Client: The target is a DUF4384 domain-containing protein from Planktothrix agardhii.

Target sequence: MILITVTQNIFTRFNFKTLNSMTHPQLWNELKTKTTAKNKMGVVLAGNVGHLGMRHKTPNLYLDTVPINSDIWLKINLEQPGHLILLEREPSGVMCCICPSEYAPQFQVKPGETTLPQYPPSPYPVFTATEEGQEQMLAVITPDKPSLHWLEKSQQEALELDHQHLYELLTYVEGRSDSQVFYTEYQVVDVLKTV

Starting nanobody sequence: EVQLVESGGGVVQPGGSLRLSCAASGFIFSYSMMSWVRQAPGKGPEWVSSIGGTDGITLYADSVKGRFTISRDNSKNTLYLQMNSLRPEDTALYYCAKEVYRPSSRPTYSSQGTLVTVSS

In silico complex, binder last:
């Protein structure tokens, strides 16, 4: 009795997480803890590095700071093909699925450098940094197509993510050993306001 | 604050030319794609042309290709539209815009507009 109770309390303390006990930000942070590699993803100014001709292997090409209202590209580097789910968390705390979406409709991706938005076929050539503060991005890459039905809704229009969407994704990632998770962040600043 | 101020509209005969200007402030102009948009009387907005930031990649609506030229001077924070071989159907309110491409919202900054009238 005593040994079983102690063993269960240890498991409960280390793994005690329930769907209804974790908030929207806590689920985001938990997914972030699943990061499997660093420096695989980052942002650059759009058109500045020559999307077609610039080598992407230099880690210091990624921006830590982006002036507000700048147009940017997101670069993601994959060693193996897979299915990409890309999430954004804005400085306000709003979270969206960017891939798949109208910005990146093809979530089956090839090895090497992938650039978002996927233009073409996306009608959008760039992202714009519009909200001052910290921008965060998470990429989840799996070999198989994820069995998350909300991906179909996000395919046509970027889906604003709620608690249930994040819970399902986190559960999916935790139920596998073959997921890759990448993370990047950058600060959006108003350089004209401070001067 | 993002501000866009256009000028150069007026009345011109068919086949004539006009040059529109758009002075920009409140953002780093060279880091932004810029566009011209027009709205003919009784119609919705129509995209005319766009130009990328530093590299100056240009795009045109089919209706203006070969007649209109978009350009920018990043040292003066100024966007231009050279309109040649003007036709009566080019009659519209023309304004410059900074498009915003953001998944959760899509605010656009635009100027007030300058009227271009093409008539005999």
């Amino acid at each position: 009795m005593i040994l079983i109770t102690v063993t269960q309390n240890i498991f409960t303390r280390f793994n005690f997480k329930t769907l209804n006990s974790m908030t929207h930000p806590q689920l985001w942070n938990e997914l972030k803890t699943k990061t499997t590699a660093k420096n695989k993803m980052g942002v650059v100014l759009a058109g500045n590095v020559g999307h077609l001709g610039m080598r992407h292997k230099t880690p210091n090409l990624y921006l830590d700071t982006v002036p507000i209202n700048s147009d940017i590209w997101l670069k993601i580097n994959l060693e193996q093909p897979g299915h990409l789910i890309l999430l954004e968390r804005e400085p306000s705390g709003v979270m969206c699925c960017i891939c798949p979406s109208e910005y990146a409709p093809q979530f089956q991706v090839k090895p090497g450098e992938t650039t978002l938005p996927q233009y073409p076929p996306s009608p959008y050539p760039v992202f714009t940094a519009t909200e001052e503060g910290q921008e965060q991005m998470l990429a989840v890459i799996t070999p198989d197509k994820p069995s998350l039905h909300w991906l179909e809704k996000s395919q046509q229009e970027a889906l604003e993510l709620d608690h249930q969407h994040l819970y399902e994704l986190l559960t999916y990632v935790e139920g596998r050993s073959d997921s890759q998770v990448f993370y990047t962040e950058y600060q959006v600043v108003d350089v004209l306001k401070t001067v | 604050e993002v501000q866009l101020v256009e000028s150069g509209g007026g009345v011109v005969q068919p086949g004539g030319s006009l040059r529109l200007s758009c002075a920009a402030s409140g953002f780093i102009f060279s880091y932004s794609m810029m566009s011209w948009v027009r709205q003919a009387p009784g119609k919705g907005p129509e995209w005319v042309s766009s130009i990328g930031g530093t590299d100056g990649i240009t795009l045109y609506a089919d209706s203006v290709k070969g007649r209109f030229t978009i350009s920018r001077d990043n040292s003066k924070n100024t966007l231009y539209l050279q309109m040649n071989s003007l036709r009566p159907e080019d009659t519209a309110l023309y304004y410059c815009a900074k498009e915003v491409y953001r998944p959760s919202s899509r605010p656009t900054y635009s100027s007030q507009g300058t009227l271009v009238t093409v008539s005999s």

Consultant: All the structures and outcomes here are computed predictions, with no experimental check.

Client: What does Tyr101Ile do to the starting nanobody?

Consultant: It is predicted to be severely damaging. The binder's Tyr101 lies along target residues Tyr124, Pro125, Val126 and Phe127, and its backbone hydrogen-bonds to the target's Thr128. With isoleucine, the nanobody cannot be placed reliably, which suggests that this design depends on the ring's broad contact. The start remains the running best.

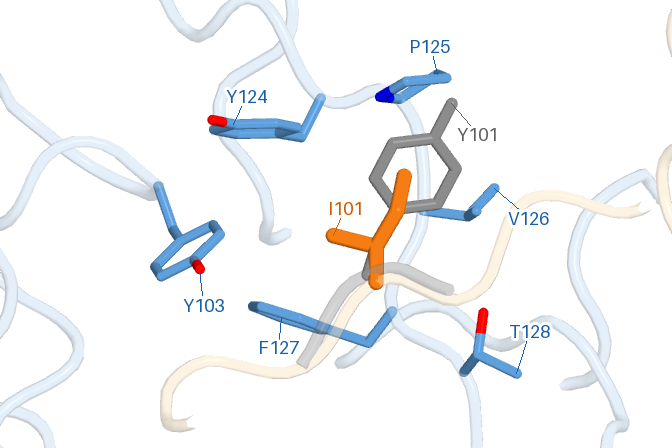
Tyr101Ile, with the old side chain in gray, the new one in orange and target residues, including Tyr124, Val126 and Phe127, in blue. These views use one predicted model apiece and draw its polar contacts as dashes; the discussion ignores those that don't recur across predictions.

Client: What about Gly52Leu?

Consultant: That edit is predicted to be advantageous and gives a new running best. Glycine has no stable contact with the target, whereas leucine reaches the target's Ala46 and Trp73, probably covering nonpolar surface. The binder's Met33 also gains contact with target Val126, and its Thr54 forms hydrogen bonds to the target backbone at Gly47 and Asn48.

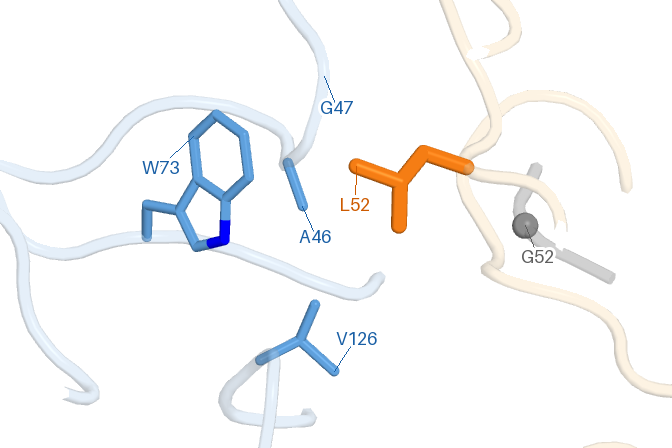
Gly52Leu beside target residues Ala46, Gly47, Trp73 and Val126.

Client: The next step adds Pro103Trp. How does it fare?

Consultant: It is predicted to be advantageous, so it is carried forward. Proline touches the target's Ile98 and Tyr103. Tryptophan keeps both, extends to target residues Glu88, Cys96 and Phe127, and hydrogen-bonds to Glu88, Glu90 and, through its backbone, Tyr103. A large ring with a hydrogen-bond donor seems to suit this partly nonpolar, partly acidic site, even though the binder's Arg102 and Arg106 each lose a salt bridge.

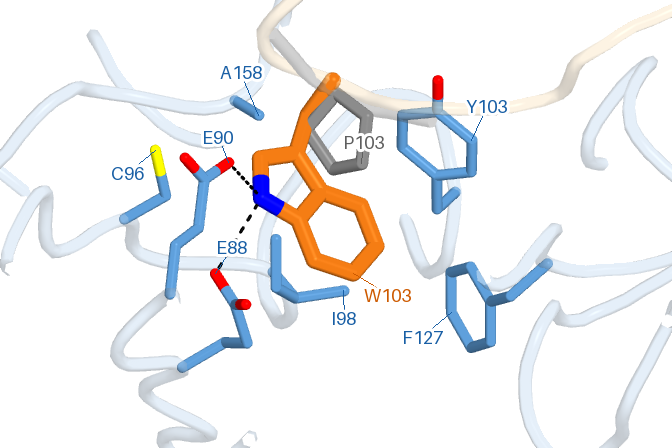
Pro103Trp among target residues Glu88, Glu90, Cys96, Ile98, Tyr103 and Phe127.

Client: And Tyr31Ile?

Consultant: This is predicted to be strongly damaging, and the running best keeps tyrosine. The binder's Tyr31 rests against target residues Leu45, Pro67 and Ser70, with a backbone hydrogen bond to Asp71. Isoleucine retains only Pro67, and the binder's neighboring Ser32 loses its hydrogen bond to target Asn69. The shorter, branched side chain apparently cannot span the same surface.

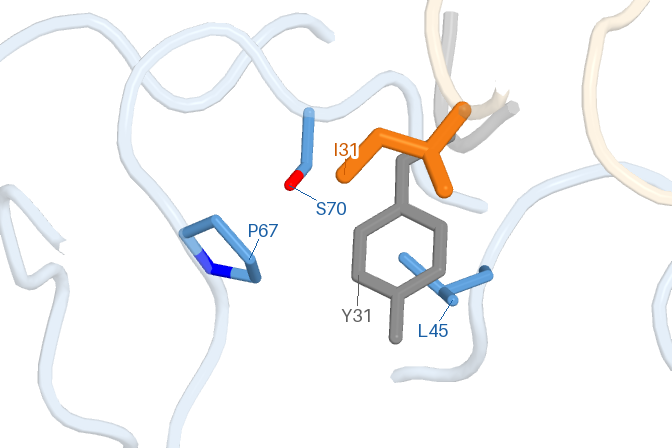
Tyr31Ile with target residues Leu45, Pro67 and Ser70.

Client: What does Tyr101Ile do now that the binder has Leu52 and Trp103?

Consultant: Here it is predicted to be advantageous, and it joins the running best. Isoleucine gives up target Pro125 but keeps Tyr124, Val126 and the backbone hydrogen bonds to Thr128, while the binder's Leu52 gains contact with target Val126.

In this design the tyrosine no longer touches target Phe127, which the binder's Trp103 now contacts. That may make the tyrosine ring dispensable, though the influence of the two earlier edits cannot be separated. An edit's value can depend on the sequence around it.

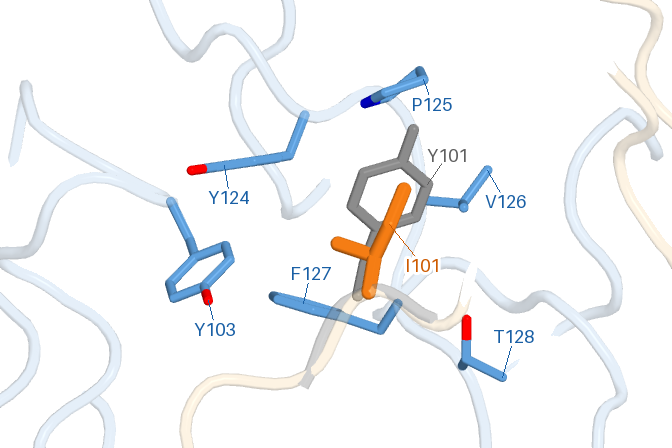
Tyr101Ile alongside target residues Tyr124, Pro125, Val126, Phe127 and Thr128.

Client: How does Arg102Tyr compare?

Consultant: It is predicted to be tolerated, with essentially no change, so arginine stays. The binder's Arg102 forms salt bridges with the target's Glu88, Glu90 and Glu135. Tyrosine instead hydrogen-bonds to target residues Glu88, Glu131 and Glu135 and lies against Glu90 and Thr130. These neutral contacts seem to make up for the lost charge.

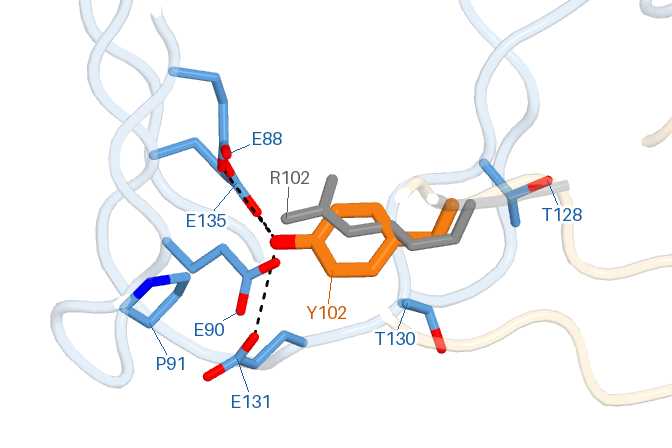
Arg102Tyr near target residues Glu88, Glu90, Thr130, Glu131 and Glu135.

Client: And Tyr31Ile with Ile101 present in the binder?

Consultant: Again it is predicted to be strongly damaging, and it is set aside. This time isoleucine holds the target's Pro67 and Ser70 and the backbone bond to Asp71, losing only Leu45. Reaching that target leucine may therefore be an important part of the tyrosine's role.

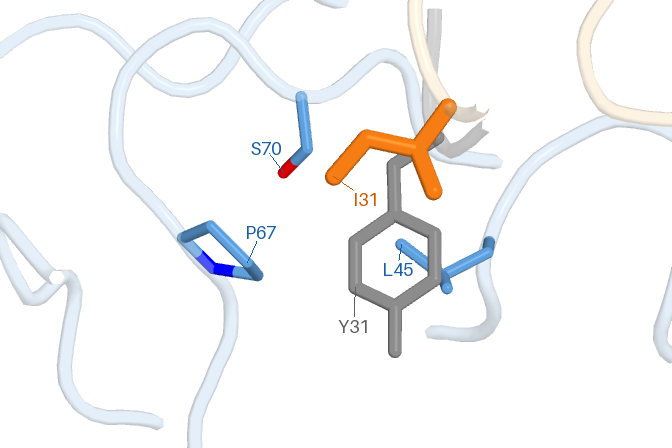
Tyr31Ile next to the target's Leu45, Pro67 and Ser70.

Client: What happens with Tyr31Arg?

Consultant: Arginine is predicted to be severely damaging and is not kept. No reliable bound arrangement emerges, so there are no new contacts to interpret. A flexible, charged side chain is plausibly a poor substitute for a ring against the target's nonpolar Leu45 and Pro67.

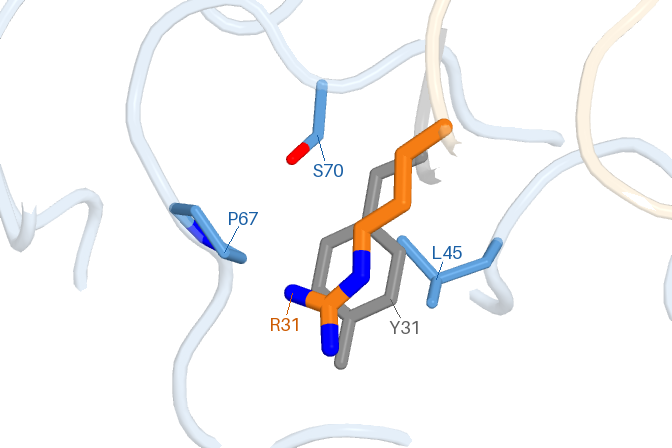
Tyr31Arg with target residues Leu45, Pro67 and Ser70.

Client: And Tyr31Gly?

Consultant: It too is predicted to be highly damaging, so tyrosine stays. Glycine loses the contacts with target residues Leu45, Pro67 and Ser70 and only grazes Asp71. Taken together, the replacements suggest that this patch needs a broad aromatic side chain.

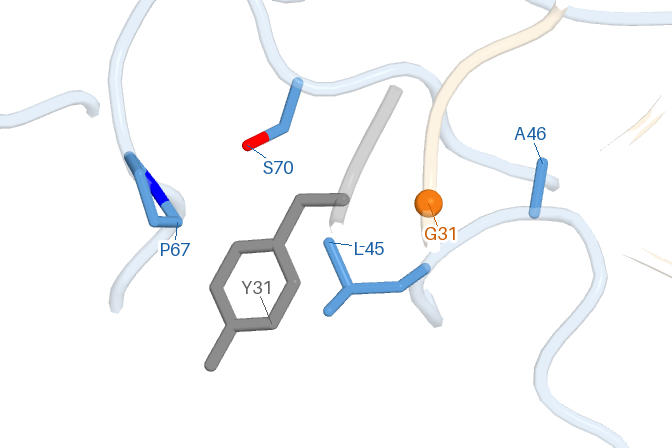
Tyr31Gly with target residues Leu45, Ala46, Pro67 and Ser70.

Client: What does Gly26Glu do?

Consultant: This step is predicted to be tolerated, leaving the design about level with the running best, which keeps glycine. Either residue only brushes the target's Leu192, so the position probably lies too far toward the edge for the added charge to matter.

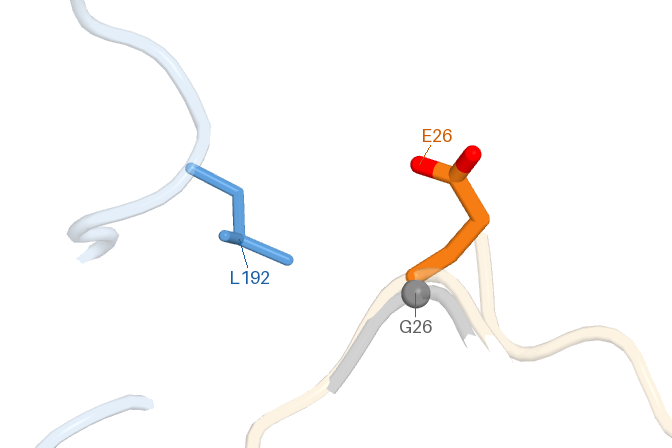
Gly26Glu near target residue Leu192.

Client: How about Asp55Leu and Trp103Met together?

Consultant: The pair is predicted to be strongly damaging, and neither edit is kept. At binder position 55, leucine meets target Gly47 and Asn48, where aspartate only skims Asn48. At binder position 103, methionine retains target Glu88, Ile98 and Phe127 but loses Cys96, Tyr103 and the tryptophan's hydrogen bonds. The binder's Ile101 also loses target Val126. Those losses are a plausible cause, but this step isolates neither edit.

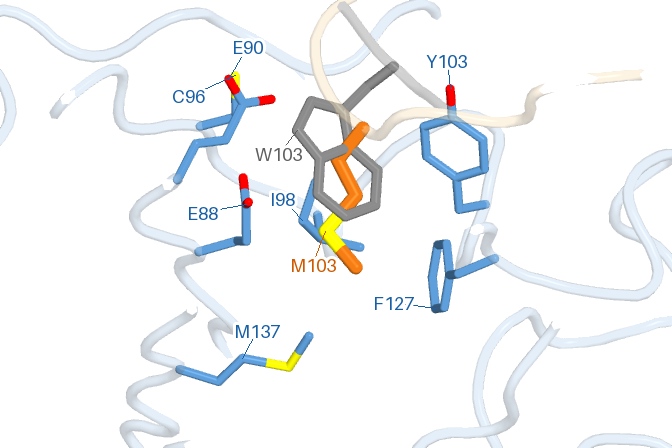
Trp103Met among target residues Glu88, Cys96, Ile98, Tyr103 and Phe127.

Client: And Trp103Asn alone?

Consultant: It is predicted to be damaging, so tryptophan remains. Asparagine still hydrogen-bonds to the target's Glu90 and, through its backbone, Tyr103. It loses the bond to target Glu88 and the ring's contacts, including Cys96, Ile98 and Phe127. Polar bonds alone appear unable to replace a side chain that fills the site.

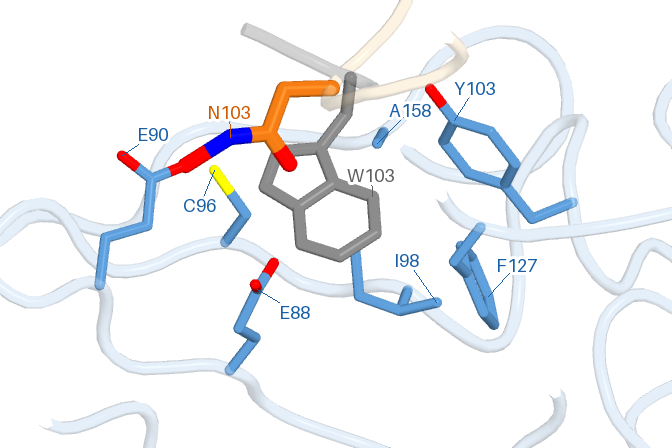
Trp103Asn among target residues Glu88, Glu90, Ile98, Tyr103 and Phe127.

Client: What comes of combining Ile28Thr with Ile101Arg?

Consultant: Together they are predicted to be severely damaging, and the running best stands. The binder's Ile28 sits against target Pro67 and Val191, and its Ile101 against target Tyr124 and Val126. After the edits, the complex cannot be modelled with confidence. Both put polar groups at largely nonpolar contacts, which may explain the result, but either could be responsible.

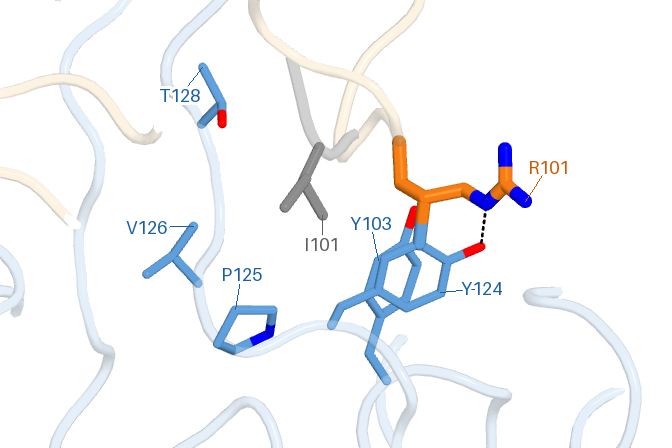
Ile101Arg beside target residues Tyr124, Pro125, Val126 and Thr128.

Client: How does Arg102Phe fare?

Consultant: Phenylalanine is predicted to be highly damaging and is dropped. It touches the target's Glu90 and Thr130, but offers nothing in place of arginine's salt bridges. The binder's Leu52 also loses target Gly47 and Val126. Since tyrosine is tolerated and differs only by a hydroxyl, this acidic cluster seems to need either a positive charge or a hydrogen-bond donor.

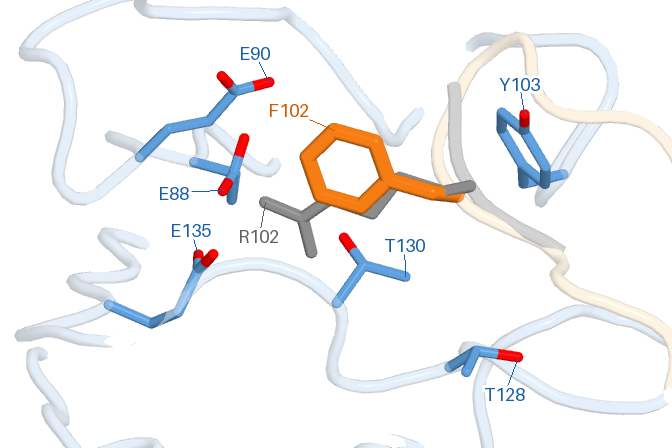
Arg102Phe near target residues Glu88, Glu90, Thr130 and Glu135.

Client: What about Gly53Pro with Ile57Val?

Consultant: This pair is predicted to be advantageous, and both edits enter the running best. Proline settles against the target's Ala46, which glycine hardly reaches. Valine gives up isoleucine's contacts with target Val49 and Trp73 and only grazes Gly47, while the binder's Leu52 loses target Val126. Proline may stiffen the loop, but the contacts do not clearly explain the gain, and neither edit can be credited alone.

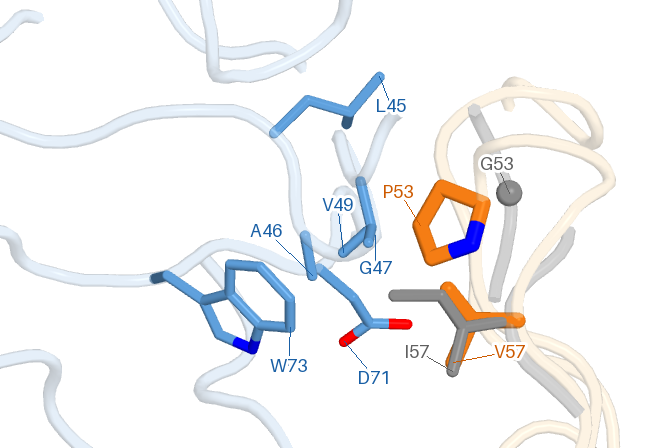
Gly53Pro and Ile57Val with target residues Ala46, Gly47, Val49 and Trp73.

Client: And Leu52Gly with Arg106Asn?

Consultant: That combination is predicted to be strongly damaging and is not carried forward. Glycine removes leucine's contacts with target Gly47 and Trp73. Asparagine loses arginine's salt bridge to target Glu102 and hydrogen bond to target Tyr103, and the binder's Leu59 loses target Pro125. The earlier gain from Gly52Leu suggests that removing leucine contributes, while the share of Arg106Asn is unknown.

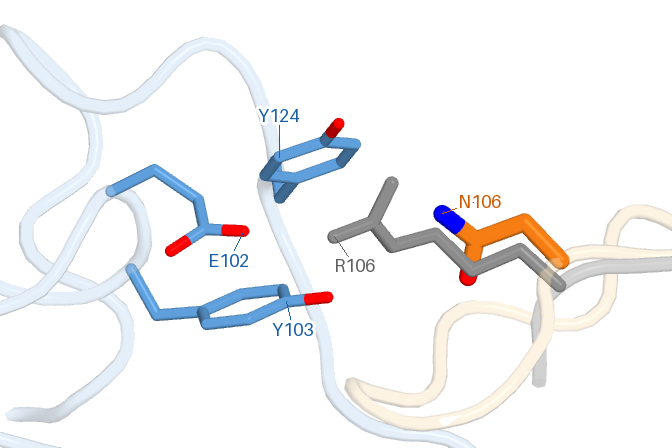
Arg106Asn beside target residues Glu102, Tyr103 and Tyr124.

Client: What does Met33Val do?

Consultant: It is predicted to be highly damaging, so methionine stays. Both residues touch the target's Asp71 and Val126 and make a backbone hydrogen bond to Asp71, but only methionine reaches target Pro125. Its length and flexibility probably let it bridge a gap that valine cannot.

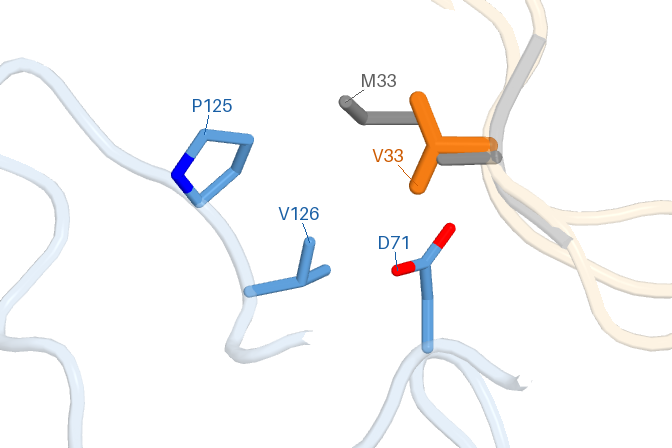
Met33Val with target residues Asp71, Pro125 and Val126.

Client: Which design is best overall?

Consultant: The one carrying Gly52Leu, Gly53Pro, Ile57Val, Tyr101Ile and Pro103Trp. Together these edits are predicted to be strongly advantageous over the start, and the interface is modelled with confidence.

Its sequence: EVQLVESGGGVVQPGGSLRLSCAASGFIFSYSMMSWVRQAPGKGPEWVSSILPTDGVTLYADSVKGRFTISRDNSKNTLYLQMNSLRPEDTALYYCAKEVIRWSSRPTYSSQGTLVTVSS

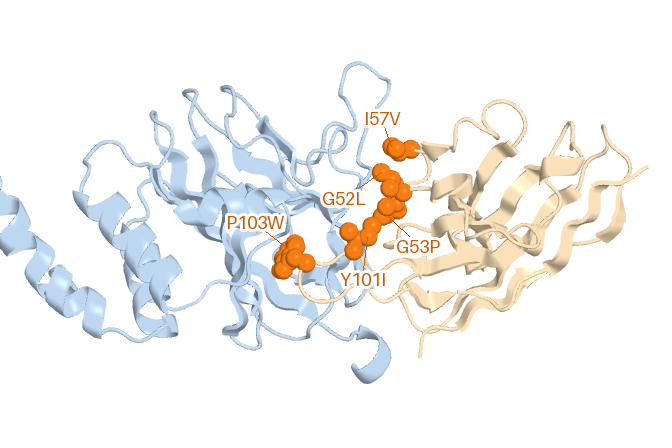
The whole final complex, with the target in pale blue, the binder in pale orange and the side chains that differ from the start as orange spheres.

Client: So what does this target want from a binder?

Consultant: The predictions favor two aromatic anchors on the binder: Tyr31 against target Leu45, Pro67 and Ser70, and Trp103 among target Glu88, Cys96, Ile98, Tyr103 and Phe127. They also favor a long nonpolar side chain at binder position 33, leucine at 52 against target Trp73, and the binder's Pro53 and Val57 as a pair.

Binder position 101 pairs its backbone with target Thr128 and suits a hydrophobic side chain, with isoleucine favored only once the binder has Leu52 and Trp103. Binder position 102 suits arginine or tyrosine, both able to bond with the target's glutamates. The binder's Lys98 and Arg106 form modelled salt bridges to target Asp71 and Glu102, respectively, though neither is tested alone.

In the binder, the predictions argue against giving up the rings at 31 and 103, shortening 33, leaving 52 without a side chain, or facing the acidic cluster with a purely nonpolar ring at 102.